# Editing a nanobody against the UPF0102 protein DespoDRAFT_02889

A glutamine stands out in one helix of the bacterial UPF0102 protein DespoDRAFT_02889, its polar amide set among isoleucine, methionine, tyrosine and leucine side chains. That helix, with the neighboring strands and loops, formed the site considered here for a nanobody (VHH) binder.

Target sequence: MSLGGIALGKKGERAARKLLLSRGYKILESNYSTPQFEIDIIARDVDTLCFIEVKTRTGVKKGLPREGVTTAKQKKIIMGAQYYLSLNKITNTRLRFDVVEVLYKDASHTACDITVIPNAFQGS

Starting nanobody: DVQLVESGGGLVQPGGSLRLSCAASGRTLSNYAMGWFRQAPGKEREFIGAIFLRFGLTYYALSEKGRFTISRDNSKNTLYLQMNSLRPEDTAVYYCAAGIIFDEDLERVQYWGQGTLVTVSS

A model of the two together, with the target as the first chain:
């Protein structure tokens, strides 16, 4: 991944966080990591604890299929969620695994479309 | 405290099948993984696989070739290991394990059962 791709990913994550906040989410963690995985955003949507993957893209043609989270990535995110719940002793909370897609339409990265995909994959 | 009690071990012919059970008692394990290890004579204890109890996600050792399946009952108090197409090399003591998260790293296991012996021989 180029340095430009890393910077774009971080910009997309900032845009995703701003949108989530504007929609009333409470951000609990950003870039939560363990030696084996990273979770981009952990947030609460009212009574639901959300583990969120942010996918940032540029210039994608209209009509292309939306990429899902691979099975391998899903398992890593679920392992991270398990770790977070255990360390923070969280029980009796609704859980959700979401994707936020950030699409920048050109290289200026000044305007983007953001789509929140709740329940993008199932933890149980 | 948590107690894990395995059962279902015994003598089985090569090519046969066997289902092991692990009964968990004590405090609630809702945020735990439960799983299975085995130890063949003269060898180190080897991870087979586990399930995250909250999520229902099973995961297996990279070496596992699909002959073994981990499942649980609806109450989530009993863990199973279904073993098919058994071979003499599967002869081992099989251990139930519980912990927050673990795989091959034995130090991450918080609770061990006493083990149940499986012997595969003709």
């Amino acid at each position: 991944m180029s340095l430009g791709g890393i910077a774009l990913g971080k910009k997309g994550e900032r845009a995703a966080r701003k949108l989530l906040l504007s929609r009333g989410y409470k951000i609990l963690e950003s870039n939560y990591s363990t030696p084996q995985f990273e979770i981009d955003i952990i947030a609460r949507d009212v009574d639901t604890l959300c583990f969120i993957e942010v996918k940032t893209r540029t210039g994608v043609k209209k009509g292309l299929p939306r990429e899902g989270v691979t099975t391998a990535k899903q398992k890593k995110i679920i392992m991270g969620a398990q770790y977070y719940l255990s360390l923070n002793k969280i029980t009796n909370t609704r859980l959700r695994f979401d994707v936020v897609e950030v699409l920048y339409k050109d290289a200026s990265h000044t305007a983007c479309d953001i789509t929140v995909i709740p329940n993008a994959f199932q933890g149980s | 405290d948590v107690q894990l009690v395995e059962s279902g071990g015994g003598l089985v012919q090569p090519g046969g099948s066997l289902r092991l059970s692990c009964a968990a008692s004590g405090r609630t394990l809702s945020n735990y993984a439960m799983g299975w290890f085995r130890q063949a004579p003269g060898k180190e204890r080897e991870f087979i696989g586990a399930i995250f109890l909250r999520f229902g996600l099973t995961y297996y050792a990279l070496s596992e070739k699909g002959r073994f399946t981990i499942s649980r009952d609806n109450s989530k108090n009993t863990l199973y290991l279904q073993m098919n197409s058994l071979r003499p090399e599967d002869t081992a003591v099989y251990y139930c394990a519980a912990g927050i998260i673990f795989d091959e790293d034995l130090e991450r296991v918080q609770y061990w059962g006493q083990g149940t012996l499986v012997t595969v021989s003709s």

All structures and outcomes were computed rather than measured, so every effect on binding is a prediction. Each variant was made from the running best and compared with it. Residues are numbered sequentially along each chain, not by an antibody scheme.

## N31Y

The first edit replaced Asn31, in the binder's CDR1, with the larger, aromatic tyrosine. The starting design had no reliable placement on the target, so no contacts could be assigned to the asparagine. The variant underperformed in silico and was dropped. Its placement was also uncertain, leaving the result unexplained.

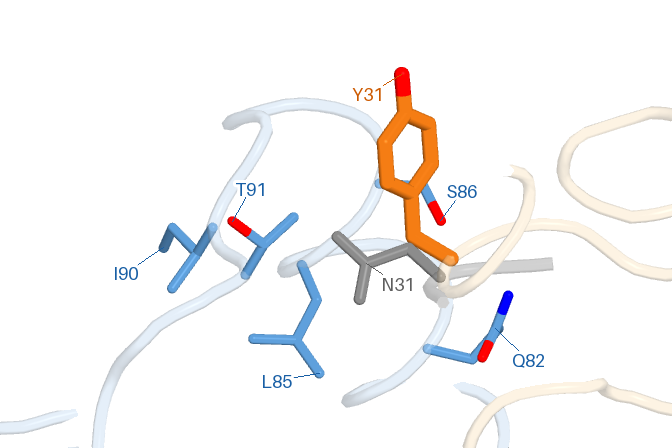
N31Y is shown with the old side chain in gray, the new one in orange, and target residues Gln82, Leu85, Ser86, Ile90 and Thr91 in blue. Throughout, dashed lines are the polar contacts of just the one model drawn; only those that persist from model to model count as bonds in the text.

## F52N

Phe52 in CDR2, likewise without assignable contacts, became a small, polar asparagine. Predicted binding was reduced, and the starting design remained the running best. No dependable pose emerged to show why.

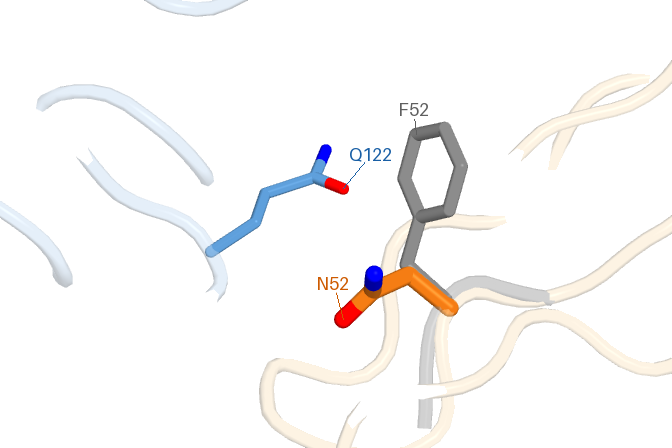
F52N is shown near target Gln122, with the old binder laid onto the new pose.

## F55S in the starting design

Another CDR2 phenylalanine with undefined partners, Phe55, was cut back to serine. The edit was predicted to be deleterious and was not kept. The variant did not settle convincingly on the target, so the loss could not be traced to a contact.

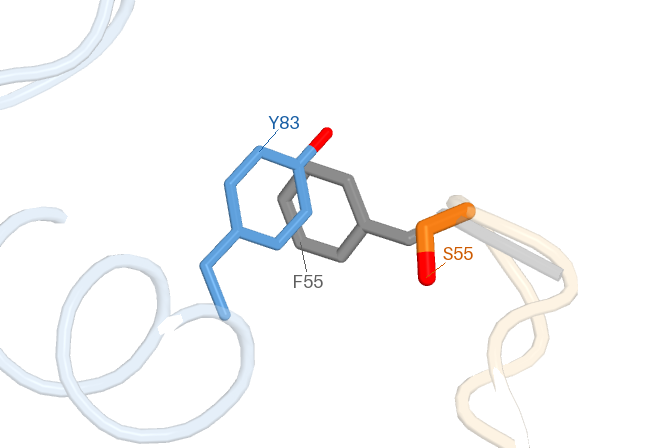
F55S is shown near target Tyr83, with the old binder laid onto the new pose.

## F52L

Binder Phe52, still without known contacts, was changed to leucine, which is hydrophobic but smaller and more flexible. Predicted binding was greatly improved, and the variant became the running best. The nanobody now adopted a well-defined pose, with Leu52 resting against Met79 and Gln82 of the target helix. Leucine probably covered this surface with a shape that fitted better than a rigid ring, while supplying the nonpolar character that asparagine lacked.

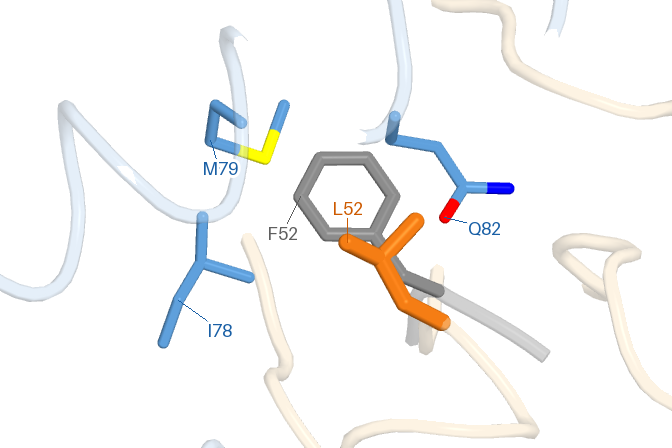
F52L is shown with target Ile78, Met79 and Gln82.

## F55S in the Leu52 background

Serine was tried again at binder position 55. In the running best, Phe55 lay against target Ile78, Gln82, Leu95, Phe97 and Gly123, spanning helix, strand and loop. By the model, the variant was far less likely to bind, and Phe55 was retained. The defined pose was lost, presumably because serine was too small and polar to fill this largely hydrophobic pocket.

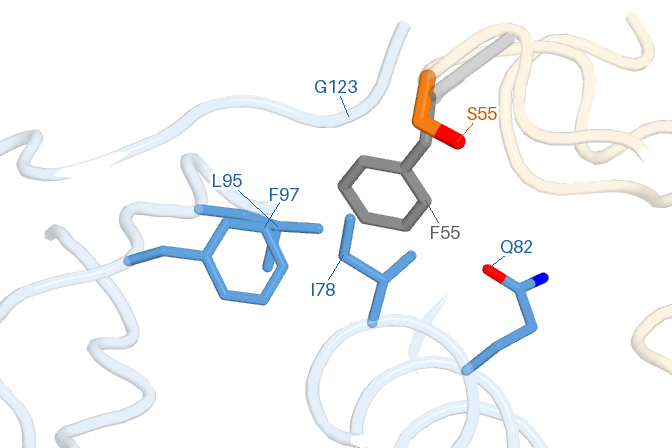
F55S is shown laid onto the earlier design's pose, with target Ile78, Gln82, Leu95, Phe97 and Gly123.

## L52V

Binder Leu52, which touched target Met79 and Gln82, was shortened to valine. This variant underperformed the running best in silico and was set aside. Val52 still met Gln82 but no longer reached Met79, and binder Arg54 lost its hydrogen bond to the backbone of target Thr93. Hydrophobicity alone seemed insufficient here, as the position apparently also needed leucine's reach.

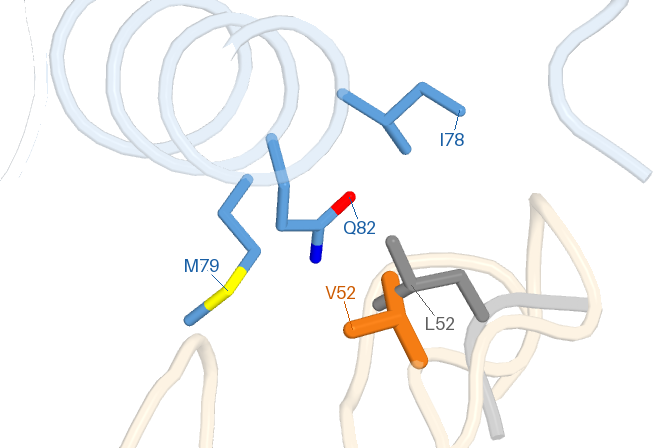
L52V is shown with target Ile78, Met79 and Gln82.

## L52N+I101L

Binder Leu52, lying against target Met79 and Gln82, became asparagine, while Ile101 in CDR3, which also touched Gln82, became leucine. Together the edits were predicted to be strongly deleterious, and neither was kept. The variant could not be placed reliably. A polar residue at position 52 was a plausible cause, given F52N, but the effect of I101L was not isolated.

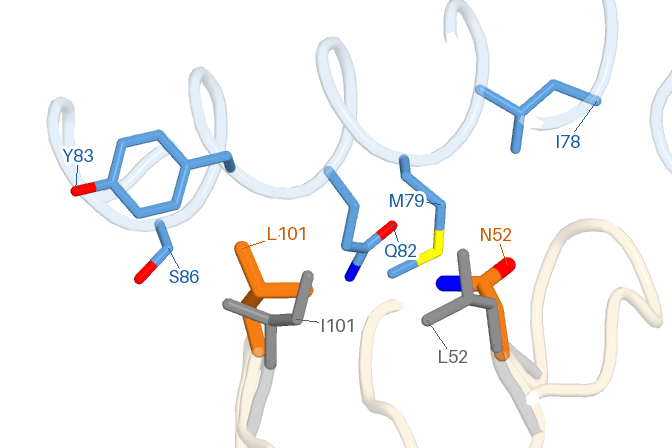
L52N+I101L is shown laid onto the earlier design's pose, with target Ile78, Met79, Gln82, Tyr83 and Ser86.

## N31Q+G56Y

Binder Asn31, whose backbone hydrogen-bonded to target Gln82, was lengthened to glutamine. Gly56 in CDR2, which only grazed target Ser124, became tyrosine. Predicted binding was reduced, and the running best stood. Gln31 preserved the backbone bond and the Tyr56 backbone formed one to Ser124, but binder Arg54 lost its bond to target Thr93. Replacing a flexible glycine may have strained CDR2, although either edit could have been responsible.

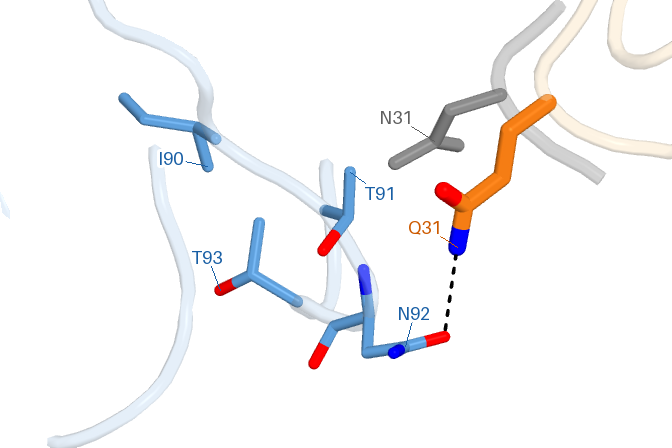
N31Q is shown with target Ile90, Thr91, Asn92 and Thr93.

## L52T+G56S

Threonine replaced binder Leu52, the partner of target Met79 and Gln82, and serine replaced binder Gly56, at the edge of target Ser124. The variant underperformed by a wide margin in silico and was discarded. It had no trustworthy pose. Threonine is both short like valine and polar like asparagine, which would fit the earlier losses at position 52, though removing the glycine may also have contributed.

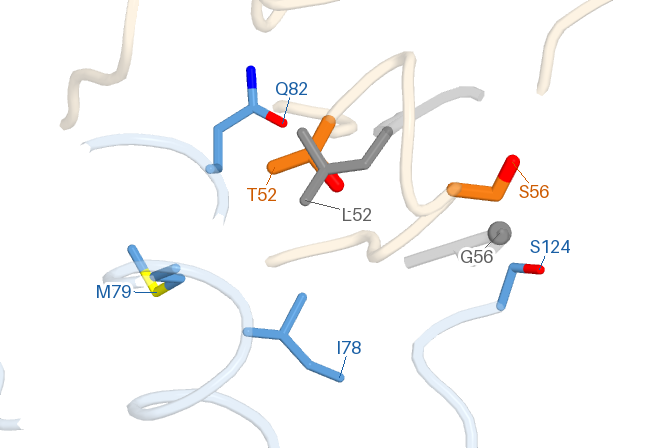
L52T+G56S is shown with target Ile78, Met79, Gln82 and Ser124.

## F55I

Binder Phe55, seated among target Ile78, Gln82, Leu95, Phe97 and Gly123, was exchanged for the aliphatic isoleucine. By the model, this variant was less likely to bind, so the phenylalanine stayed. Ile55 kept Ile78, Gln82 and Gly123 and added target Ala81 and Leu85, but lost the strand residues Leu95 and Phe97. Binder Asn31 gained packing against target Leu85 and Ser86 and a hydrogen bond to the Leu85 backbone. Extra contact along the helix apparently did not compensate for the ring's reach to the strand.

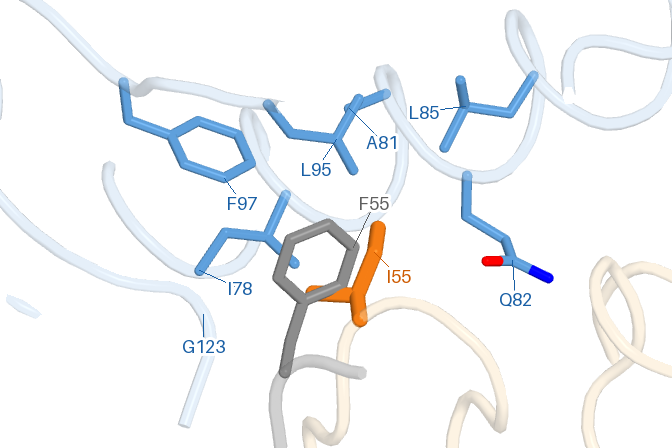
F55I is shown with target Ile78, Ala81, Gln82, Leu85, Leu95, Phe97 and Gly123.

## S30F

Ser30 in CDR1, which had no persistent contact with the target, was enlarged to phenylalanine. The edit was predicted to be neutral and was not carried forward. The ring merely brushed target Thr91, probably burying too little surface to matter.

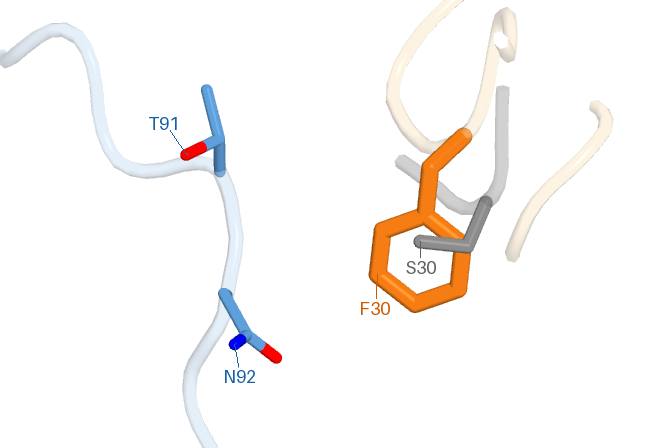
S30F is shown with target Thr91 and Asn92.

## R54W

Arg54 in CDR2, which hydrogen-bonded to the backbone of target Thr93 and leaned on Leu95, became tryptophan. The variant outperformed the running best in silico and took its place. Trp54 spread across target Leu85, Ile90, Thr91, Asn92, Thr93 and Leu95. Binder Ser30 gained a hydrogen bond to the backbone of target Thr91, while binder Asn31 packed against target Leu85 and bonded through its own backbone to target Ser86. The backbone of binder Ile100 lost its bond to target Gln82.

The broad indole probably suited the partly hydrophobic surface where the target helix runs through a loop into a strand. That packing, with the new CDR1 contacts, seemed to outweigh the hydrogen bonds given up.

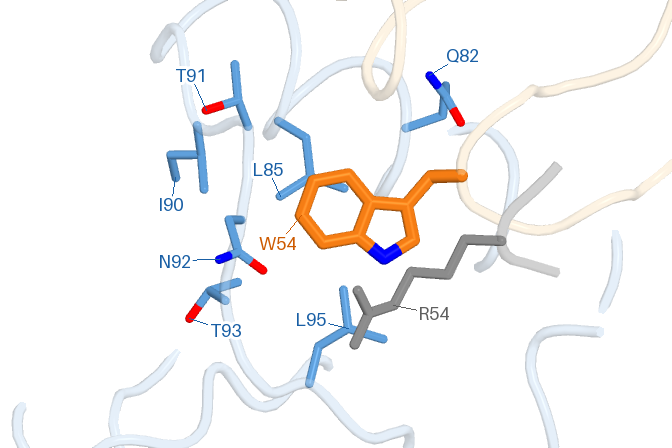
R54W is shown with target Gln82, Leu85, Ile90, Thr91, Asn92, Thr93 and Leu95.

## E104D

Glu104 in CDR3, which made no lasting target contact, was shortened to aspartate. Predicted binding was essentially unchanged, and the glutamate was retained. Asp104 also stayed clear of the target, so a swap that conserved the charge probably had little to alter.

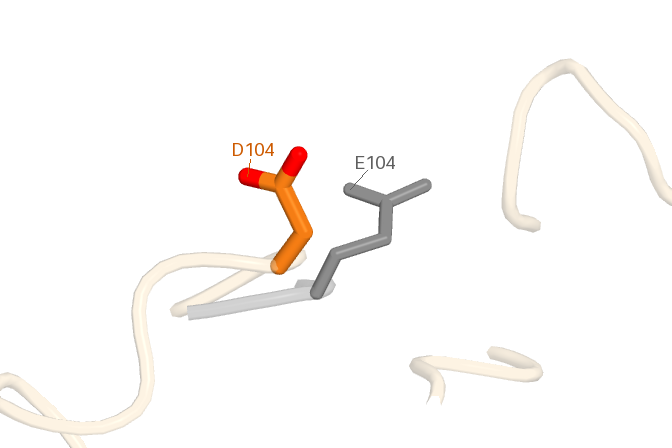
E104D is shown with no target residue close enough to be drawn.

## F55Y

Changing binder Phe55 to tyrosine added a hydroxyl to a ring that now contacted target Ile78, Ala81, Gln82, Leu85, Leu95, Phe97 and Gly123. Predicted binding was sharply reduced, and the edit was rejected. The pose shifted, leaving Tyr55 against target Ile78, Gln122 and Gly123, with a backbone-to-backbone hydrogen bond to Ser124. Binder Trp54 picked up packing with target Ile78 and a hydrogen bond to Gln82. Binder Asn31 traded its contacts with target Ser86 for a bond to the Asn92 backbone, and binder Ser30 lost its bond to target Thr91.

The pocket probably offered the hydroxyl neither room nor a polar partner. Together with the serine and isoleucine variants, this suggested a narrow preference for a fully nonpolar ring.

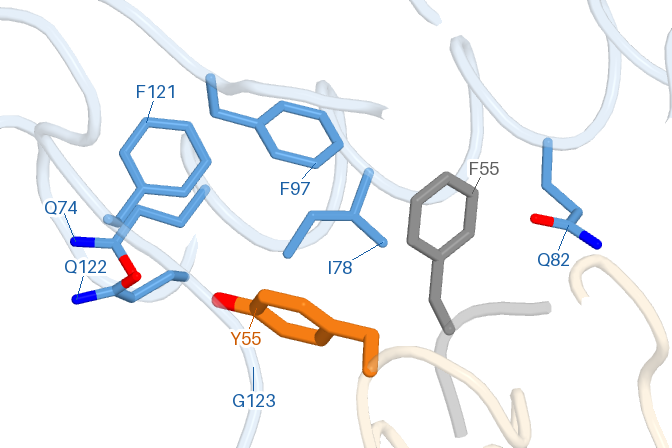
F55Y is shown with target Gln74, Ile78, Gln82, Phe97, Phe121, Gln122 and Gly123.

## Y32L+I101Q

Tyr32 in CDR1, whose backbone hydrogen-bonded to target Gln82, became leucine. Binder Ile101, now lying against target Met79, Gln82 and Tyr83, became glutamine. The pair was predicted to be beneficial, and both edits entered the running best. Leu32 kept the backbone bond, while Gln101 still packed against Met79 and Tyr83 and also hydrogen-bonded to their backbones. Elsewhere, the backbone of binder Ser30 bonded to target Gln82, and binder Ile100 reached target Leu87.

Glutamine may have helped by combining a nonpolar stem with a hydrogen-bonding tip, or the smaller leucine may have let the loops settle. Neither edit was tried alone, so the credit could not be divided.

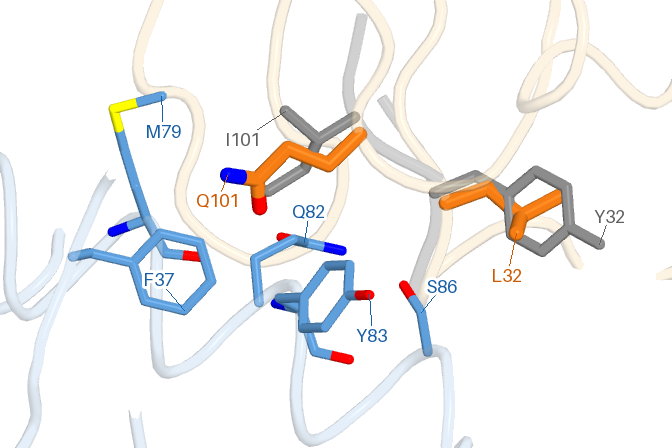
Y32L+I101Q is shown with target Phe37, Met79, Gln82, Tyr83 and Ser86.

## Y32L+F52L+R54W+I101Q and the preferences of the site

The best design overall carried Y32L+F52L+R54W+I101Q. It far outperformed the starting nanobody in silico, and its interface was predicted with confidence.

Final sequence: DVQLVESGGGLVQPGGSLRLSCAASGRTLSNLAMGWFRQAPGKEREFIGAILLWFGLTYYALSEKGRFTISRDNSKNTLYLQMNSLRPEDTAVYYCAAGIQFDEDLERVQYWGQGTLVTVSS

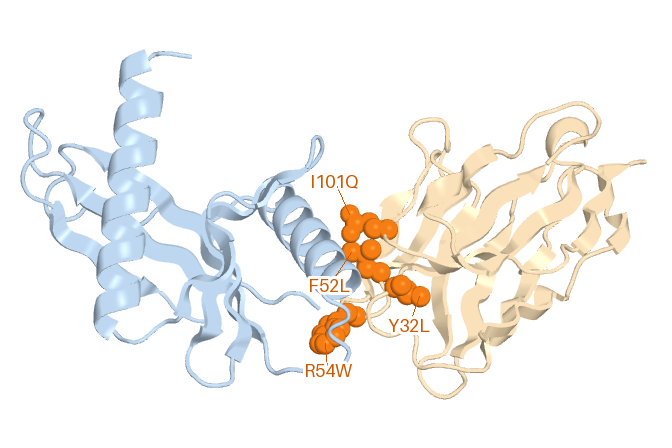
The final complex is shown with the target in pale blue, the binder in pale orange, and the side chains that differ from the start as orange spheres.

The predictions favored a hydrophobic core supplied by CDR2. This meant leucine at position 52 against target Ile78, Met79 and Gln82, tryptophan at 54 over the target surface from Leu85 to Leu95, and phenylalanine at 55 reaching target Leu95 and Phe97. Binder Leu57 and Tyr59 extended the packing along the helix but were never varied.

Around this core, the models favored hydrogen bonds involving main-chain atoms. Target Gln82, the glutamine amid the hydrophobic helix, bonded to the backbones of binder residues 30, 31, 32 and 54. The polar side chains of binder Ser30, Asn31 and Gln101 in turn bonded to the target backbone, with Gln101 supported only in combination with Leu32.

The predictions disfavored phenylalanine and shorter or polar residues at binder position 52, and serine, isoleucine or tyrosine at 55. They argued more tentatively against enlarging Asn31 or replacing Gly56, where the evidence came from paired edits or uncertain poses. Edits that scarcely reached the target, or missed it altogether, brought no predicted gain.